The target is a plasmid stabilization system protein: MYHVLISKKAKKFLKNLDFKRRARVLKVLETLEENPIPFRLYDMKKLEGMENAYRIRIGKLRITYELHLNDFLIKVRYIGPREGAYK

The starting antibody Fv, numbered sequentially along each chain, is: VH: EVQLVESGGGLVQPGGSLRLSCVASGLTSTRALESWVRQAPGKGLEWVSAIIVGRNKSYYSDSVKGRFTISRDSSMNTLYLQMDSLRVEDTAVYFCARKEFRRRQEGKEKDSAKDYWGQGTLVTVSS VL: QSVVTQPPSVSAAPGQKVTISCSGGSFKNGFFFVSWYQQLPGTAPKLLIYDNKKRPSGIPDRFSGSKSGTSATLDITGLQTGDEADYYCGTLEENLIQTVFGGGTKLTVL

Every structure and binding effect described here is computed rather than measured.

We begin with light F33V, and predicted binding is much weaker. Light Phe33 lies against target Ile37, Asn52 and Leu69. Valine is probably too short to span that largely nonpolar patch, though the variant yields no reliable structure to check. The starting design remains our parent, the design we build on and compare against.

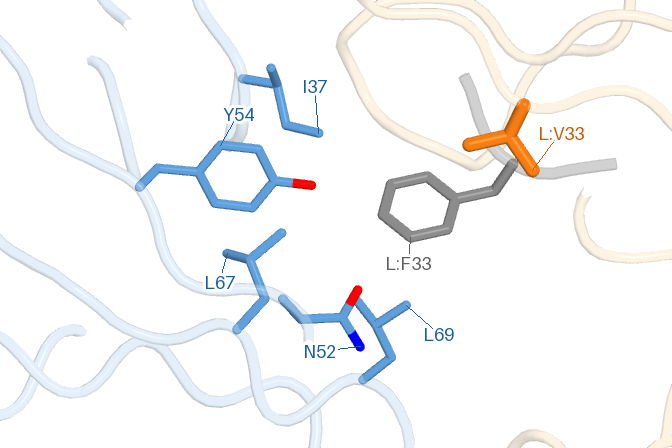
Light F33V beside target Ile37, Asn52 and Leu69, with the old side chain gray, the new one orange and target residues blue. Each close-up shows one of several predicted models, with close polar atoms joined by dashes; the text counts only contacts that most of the models share.

Pairing heavy F101Y with light L96D sends computed binding sharply down. In the parent, heavy Phe101 meets target Asn70 and Phe72, and light Leu96 sits among target Tyr2, Pro36 and Leu69. Adding a hydroxyl or a charge to these greasy surroundings could be costly, but the modelled complex is too uncertain to say which matters.

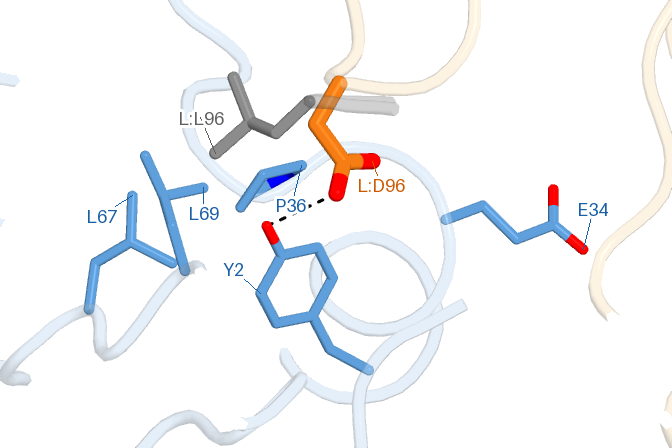
Light L96D among target Tyr2, Pro36 and Leu69.

With heavy I52N and R55W, predicted binding is essentially unchanged. Heavy Asn52 gives up the isoleucine's contact with target Phe72, while heavy Trp55 settles against target Met1 and His3, which the arginine only grazes. Heavy Leu33 also reaches target Phe72, and the light chain loses some packing. Gains and losses may cancel, and we keep the parent.

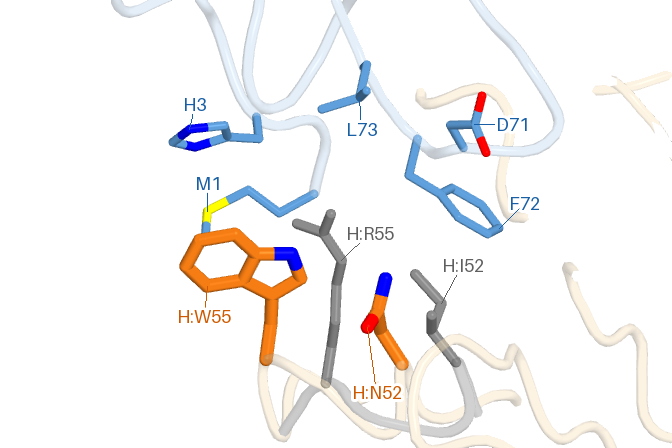
Heavy R55W and I52N near target Met1, His3 and Phe72.

The variant carrying heavy R55S and light E94G underperforms in silico. Heavy Arg55 is marginal in this parent, whereas light Glu94 forms a hydrogen bond to target Asn35 and a salt bridge to target Arg40. Losing the carboxylate is a plausible cause, but the substitutions come together and the variant cannot be placed dependably.

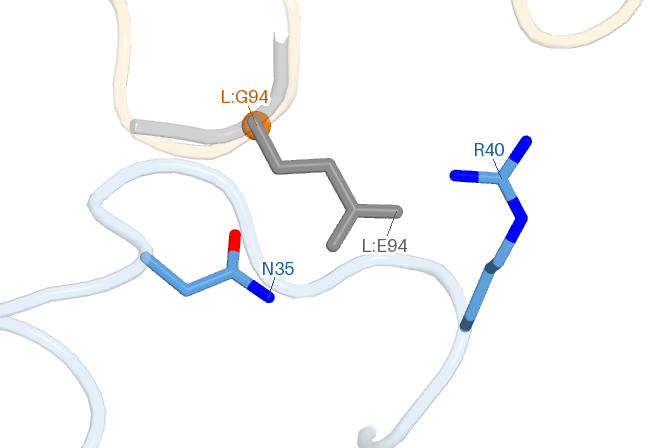
Light E94G facing target Asn35 and Arg40.

Heavy Y59S with heavy R104Y is strongly disfavored by the calculation. Heavy Tyr59 hydrogen-bonds to the backbone of target Met1, which serine is probably too short to reach. Heavy Arg104 only skims target Asp71, although its charge may suit that acidic neighbor. With no trustworthy structure for the variant, both explanations stay open.

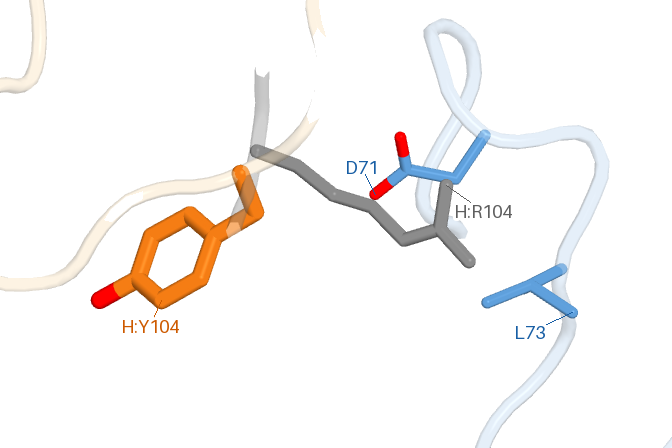
Heavy R104Y, overlaid on the parent's pose, near target Asp71 and Leu73.

Now take heavy I52L alone: predicted binding is reduced. Leucine touches target Phe72 just as isoleucine does, but light Ile97 loses its own contact with that ring, while light Glu94 gains one with target Phe39. Moving the side chain's branch point may disturb how the two chains fit around target Phe72.

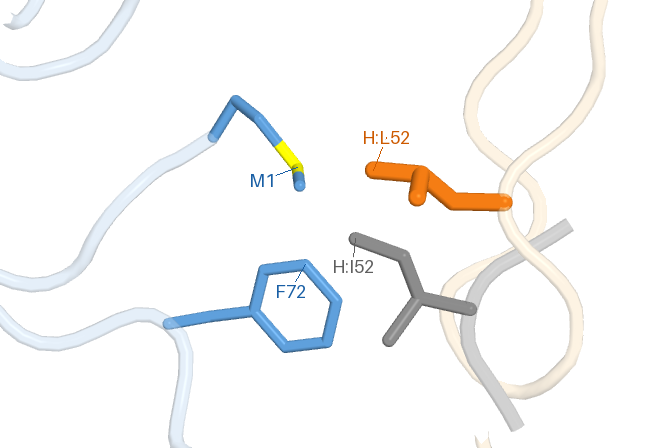
Heavy I52L beside target Met1 and Phe72.

Light E94D plus light L96I makes predicted binding far weaker. Both preserve chemistry while altering shape. Aspartate has less reach toward target Asn35 and Arg40, and isoleucine branches closer to the backbone where leucine meets target Tyr2, Pro36 and Leu69. Either could spoil the fit, but no credible pose emerges. Our parent is still the starting design.

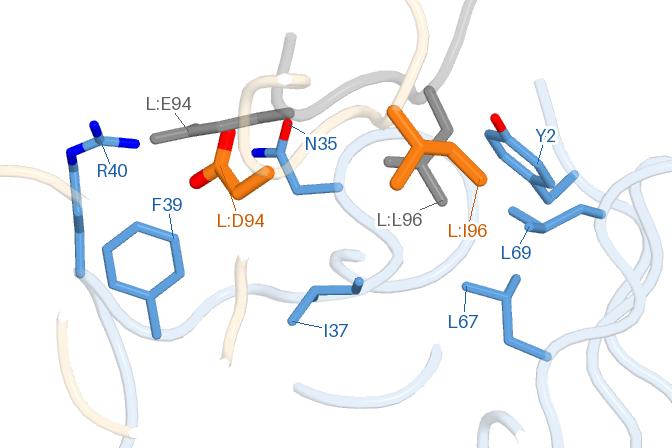
Light L96I and E94D with target Tyr2, Asn35, Arg40 and Leu69.

Next come light K28P and F31L, and this variant outperforms the parent in silico. Light Lys28 has no lasting contact, whereas proline rests against target Phe39. Light Phe31 spreads across target Ile37, Phe39, Met44, Lys45, Lys46 and Tyr54, and leucine keeps only Ile37 and Lys46.

The heavy chain adjusts too: its Leu33 meets target Phe72, its Arg55 hydrogen-bonds to that residue's backbone, and its Tyr59 bonds to target Glu34. Light Glu94, meanwhile, lets go of target Asn35. A stiffer, less bulky loop may seat the whole antibody better, though neither substitution can take the credit alone. Both go forward into the new parent.

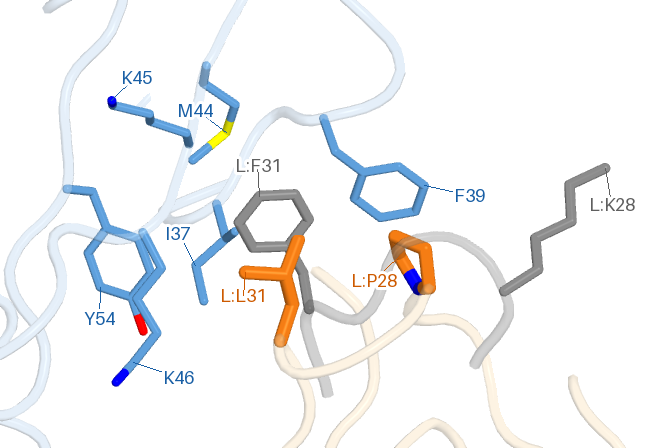
Light F31L and K28P against target Ile37, Phe39 and Lys46.

On that background, heavy I52V with R55S lowers computed binding greatly. Heavy Val52 keeps target Phe72 but loses Met1. Heavy Arg55 now has much to give up: it hydrogen-bonds to the backbone of target Met1, Asp71 and Phe72 and leans on His3, while serine makes no stable contact. The arginine's reach and hydrogen-bond donors are plausibly missed.

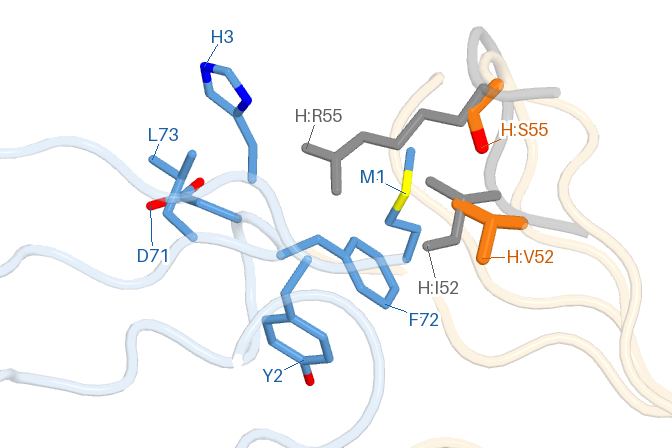
Heavy R55S and I52V near target Met1, His3, Asp71 and Phe72.

Heavy R55N combined with heavy F101Y also underperforms by a wide margin in silico. Heavy Asn55 merely brushes target Met1, so the arginine's backbone bonds disappear. Heavy Tyr101 retains the phenylalanine's contacts with target Asn70 and Phe72. The contacts point toward heavy position 55, but a cost from the added hydroxyl cannot be excluded.

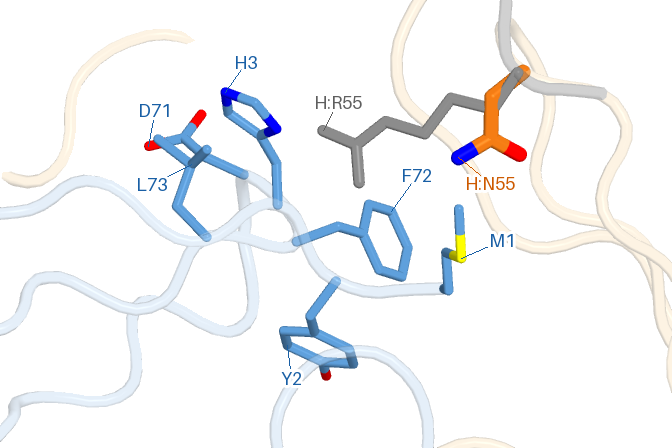
Heavy R55N beside target Met1, Asp71 and Phe72.

When light E94G is made by itself, predicted binding is greatly reduced. Glycine gains a backbone hydrogen bond with target Ile37 but gives up the packing and salt bridge with target Arg40. Light Ser2 picks up a hydrogen bond to that arginine, apparently a poor replacement for a charged partner, and some heavy-chain contacts with target His3 and Phe72 vanish.

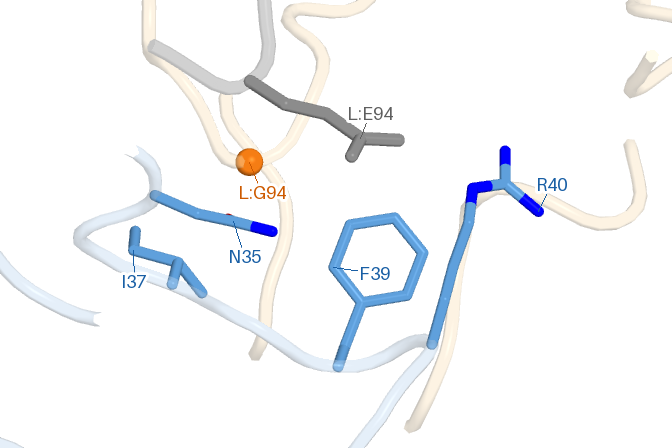
Light E94G with target Ile37 and Arg40.

Computed binding goes down with heavy Y59W and light D51R. Light Arg51 gains a hydrogen bond to target Asn70, where aspartate only grazes target Leu69. Heavy Trp59, however, loses the tyrosine's bonds to target Glu34 and the Met1 backbone. The larger ring lacks a hydroxyl, and that loss may outweigh the light chain's gain.

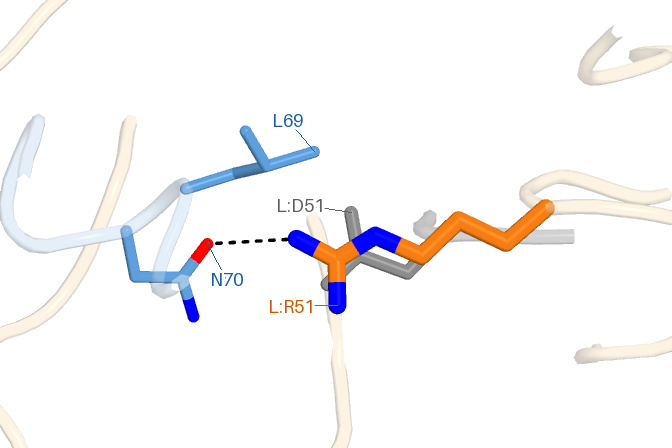
Light D51R next to target Leu69 and Asn70.

Heavy F101Y together with light E94D is heavily disfavored by the calculation. Heavy Tyr101 still meets target Asn70 and Phe72, and light Asp94 still pairs with target Arg40, so the local contacts do not explain the drop. Other heavy-chain contacts with target Phe72 and Glu34 are lost, which suggests a shift in seating.

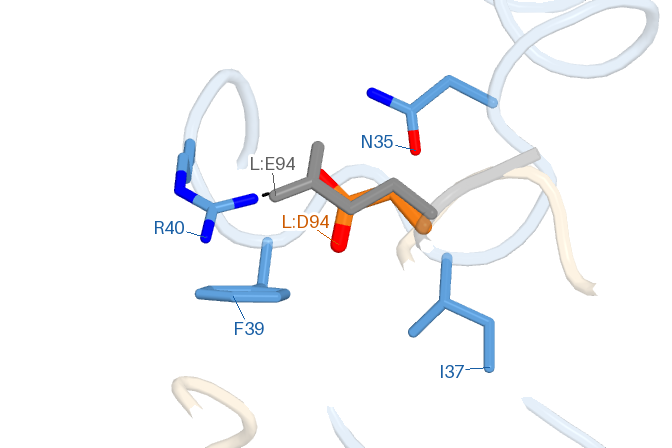
Light E94D near target Asn35 and Arg40.

For light F27L, predicted binding is much weaker. Light Phe27 lies against target Ile37 and Phe39, whereas leucine scarcely reaches Ile37, and contacts rearrange as far away as the heavy chain. The ring may both cover this nonpolar patch and support its own loop. The parent keeps it.

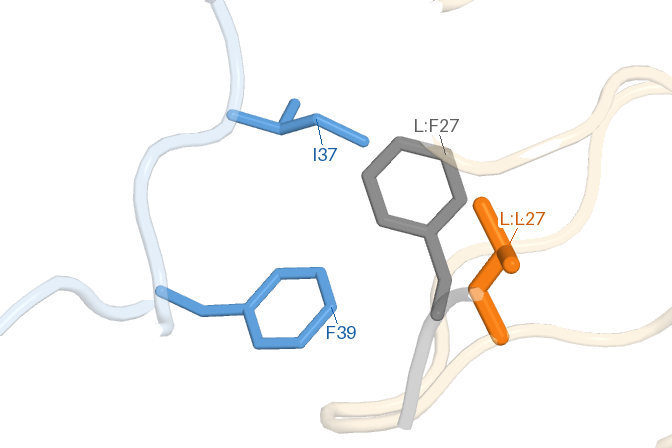
Light F27L beside target Ile37 and Phe39.

With light L96G, predicted binding is improved. Glycine gives up the leucine's packing against target Tyr2, Pro36, Ile37 and Leu69, yet keeps the backbone hydrogen bond to Tyr2. Light Leu92 now reaches target Ile37, light Phe33 meets target Tyr54, and light Ser2 bonds to target Arg40.

Some other contacts go, including that of light Pro28 with target Phe39. Removing the side chain may nevertheless give the loop room and flexibility to bring its neighbors closer. This variant becomes the parent.

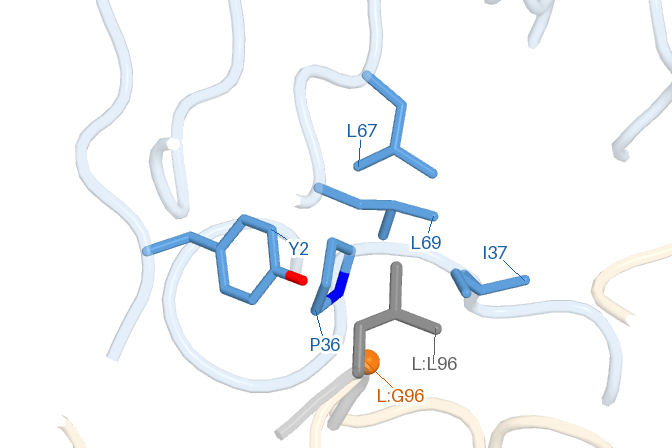
Light L96G among target Tyr2, Pro36, Ile37 and Leu69.

Light F33L brings computed binding far down. In this parent, light Phe33 nestles against target Ile37, Tyr54, Leu67 and Leu69. Leucine makes only glancing contacts, and light Leu92 loses target Ile37 as well. As with valine, being hydrophobic seems insufficient where a broad, flat ring fits.

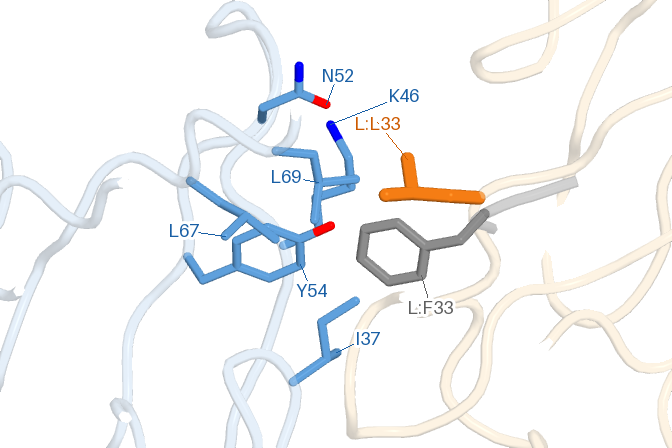
Light F33L facing target Ile37, Tyr54, Leu67 and Leu69.

Combining light L31G with F33L gives weaker predicted binding than the parent. Light Leu31 here covers target Met44, Lys45, Lys46 and Tyr54, a surface that glycine hardly touches. Light Leu33 leaves the phenylalanine's patch for target Lys46. The drop is smaller than with F33L alone, perhaps because glycine makes room for that move, but neither substitution is kept.

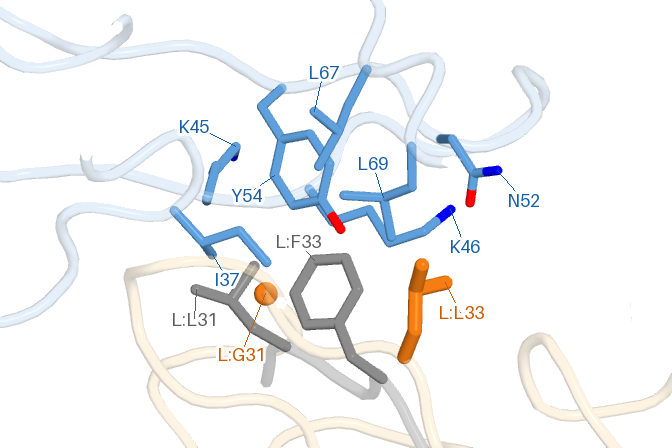
Light F33L and L31G near target Ile37, Lys45, Lys46 and Tyr54.

The best design overall carries light K28P, F31L and L96G, and its predicted binding is far stronger than that of the starting design.

Its sequence is: VH: EVQLVESGGGLVQPGGSLRLSCVASGLTSTRALESWVRQAPGKGLEWVSAIIVGRNKSYYSDSVKGRFTISRDSSMNTLYLQMDSLRVEDTAVYFCARKEFRRRQEGKEKDSAKDYWGQGTLVTVSS VL: QSVVTQPPSVSAAPGQKVTISCSGGSFPNGLFFVSWYQQLPGTAPKLLIYDNKKRPSGIPDRFSGSKSGTSATLDITGLQTGDEADYYCGTLEENGIQTVFGGGTKLTVL

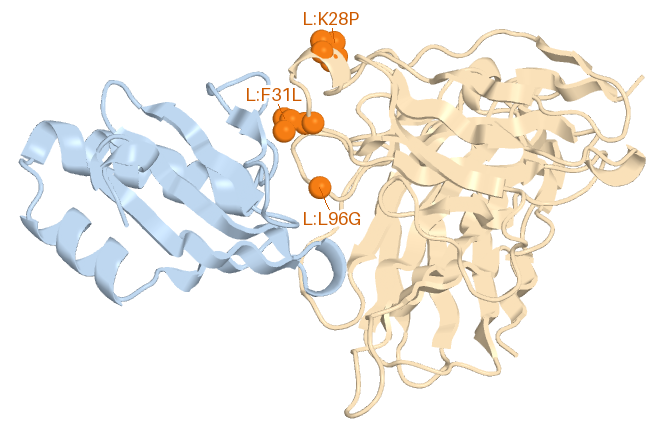
The whole final complex, with the target pale blue, the binder pale orange and side chains that differ from the start as orange spheres.

So what does this target want? The predictions favor an aromatic ring at light 33, over target Ile37, Tyr54, Leu67 and Leu69, and they prefer phenylalanine to leucine at light 27. They favor glutamate at light 94, which in the final model pairs with target Arg40 and hydrogen-bonds to the nearby backbone. Less bulk can also help: glycine is preferred at light 96, where the backbone bonds to target Tyr2, and light Pro28 and Leu31 are favored as a pair.

On the heavy chain, the favored design surrounds target Phe72 with Ile52, Arg55 and Phe101, and its Arg55 and Tyr59 donate hydrogen bonds to the target's Met1 backbone. The evidence for heavy 55, 59 and 101 comes only from paired substitutions. Heavy Arg31 and Arg103 form salt bridges with target Asp71, as heavy Lys57 does with target Glu34, though these positions go untested.

The calculations disfavor smaller aliphatic side chains at light 33, removal of the acid at light 94, and leucine at heavy 52. Every pair containing light Asp94 or heavy Tyr101 also fares poorly, so even a conservative substitution deserves caution on this surface.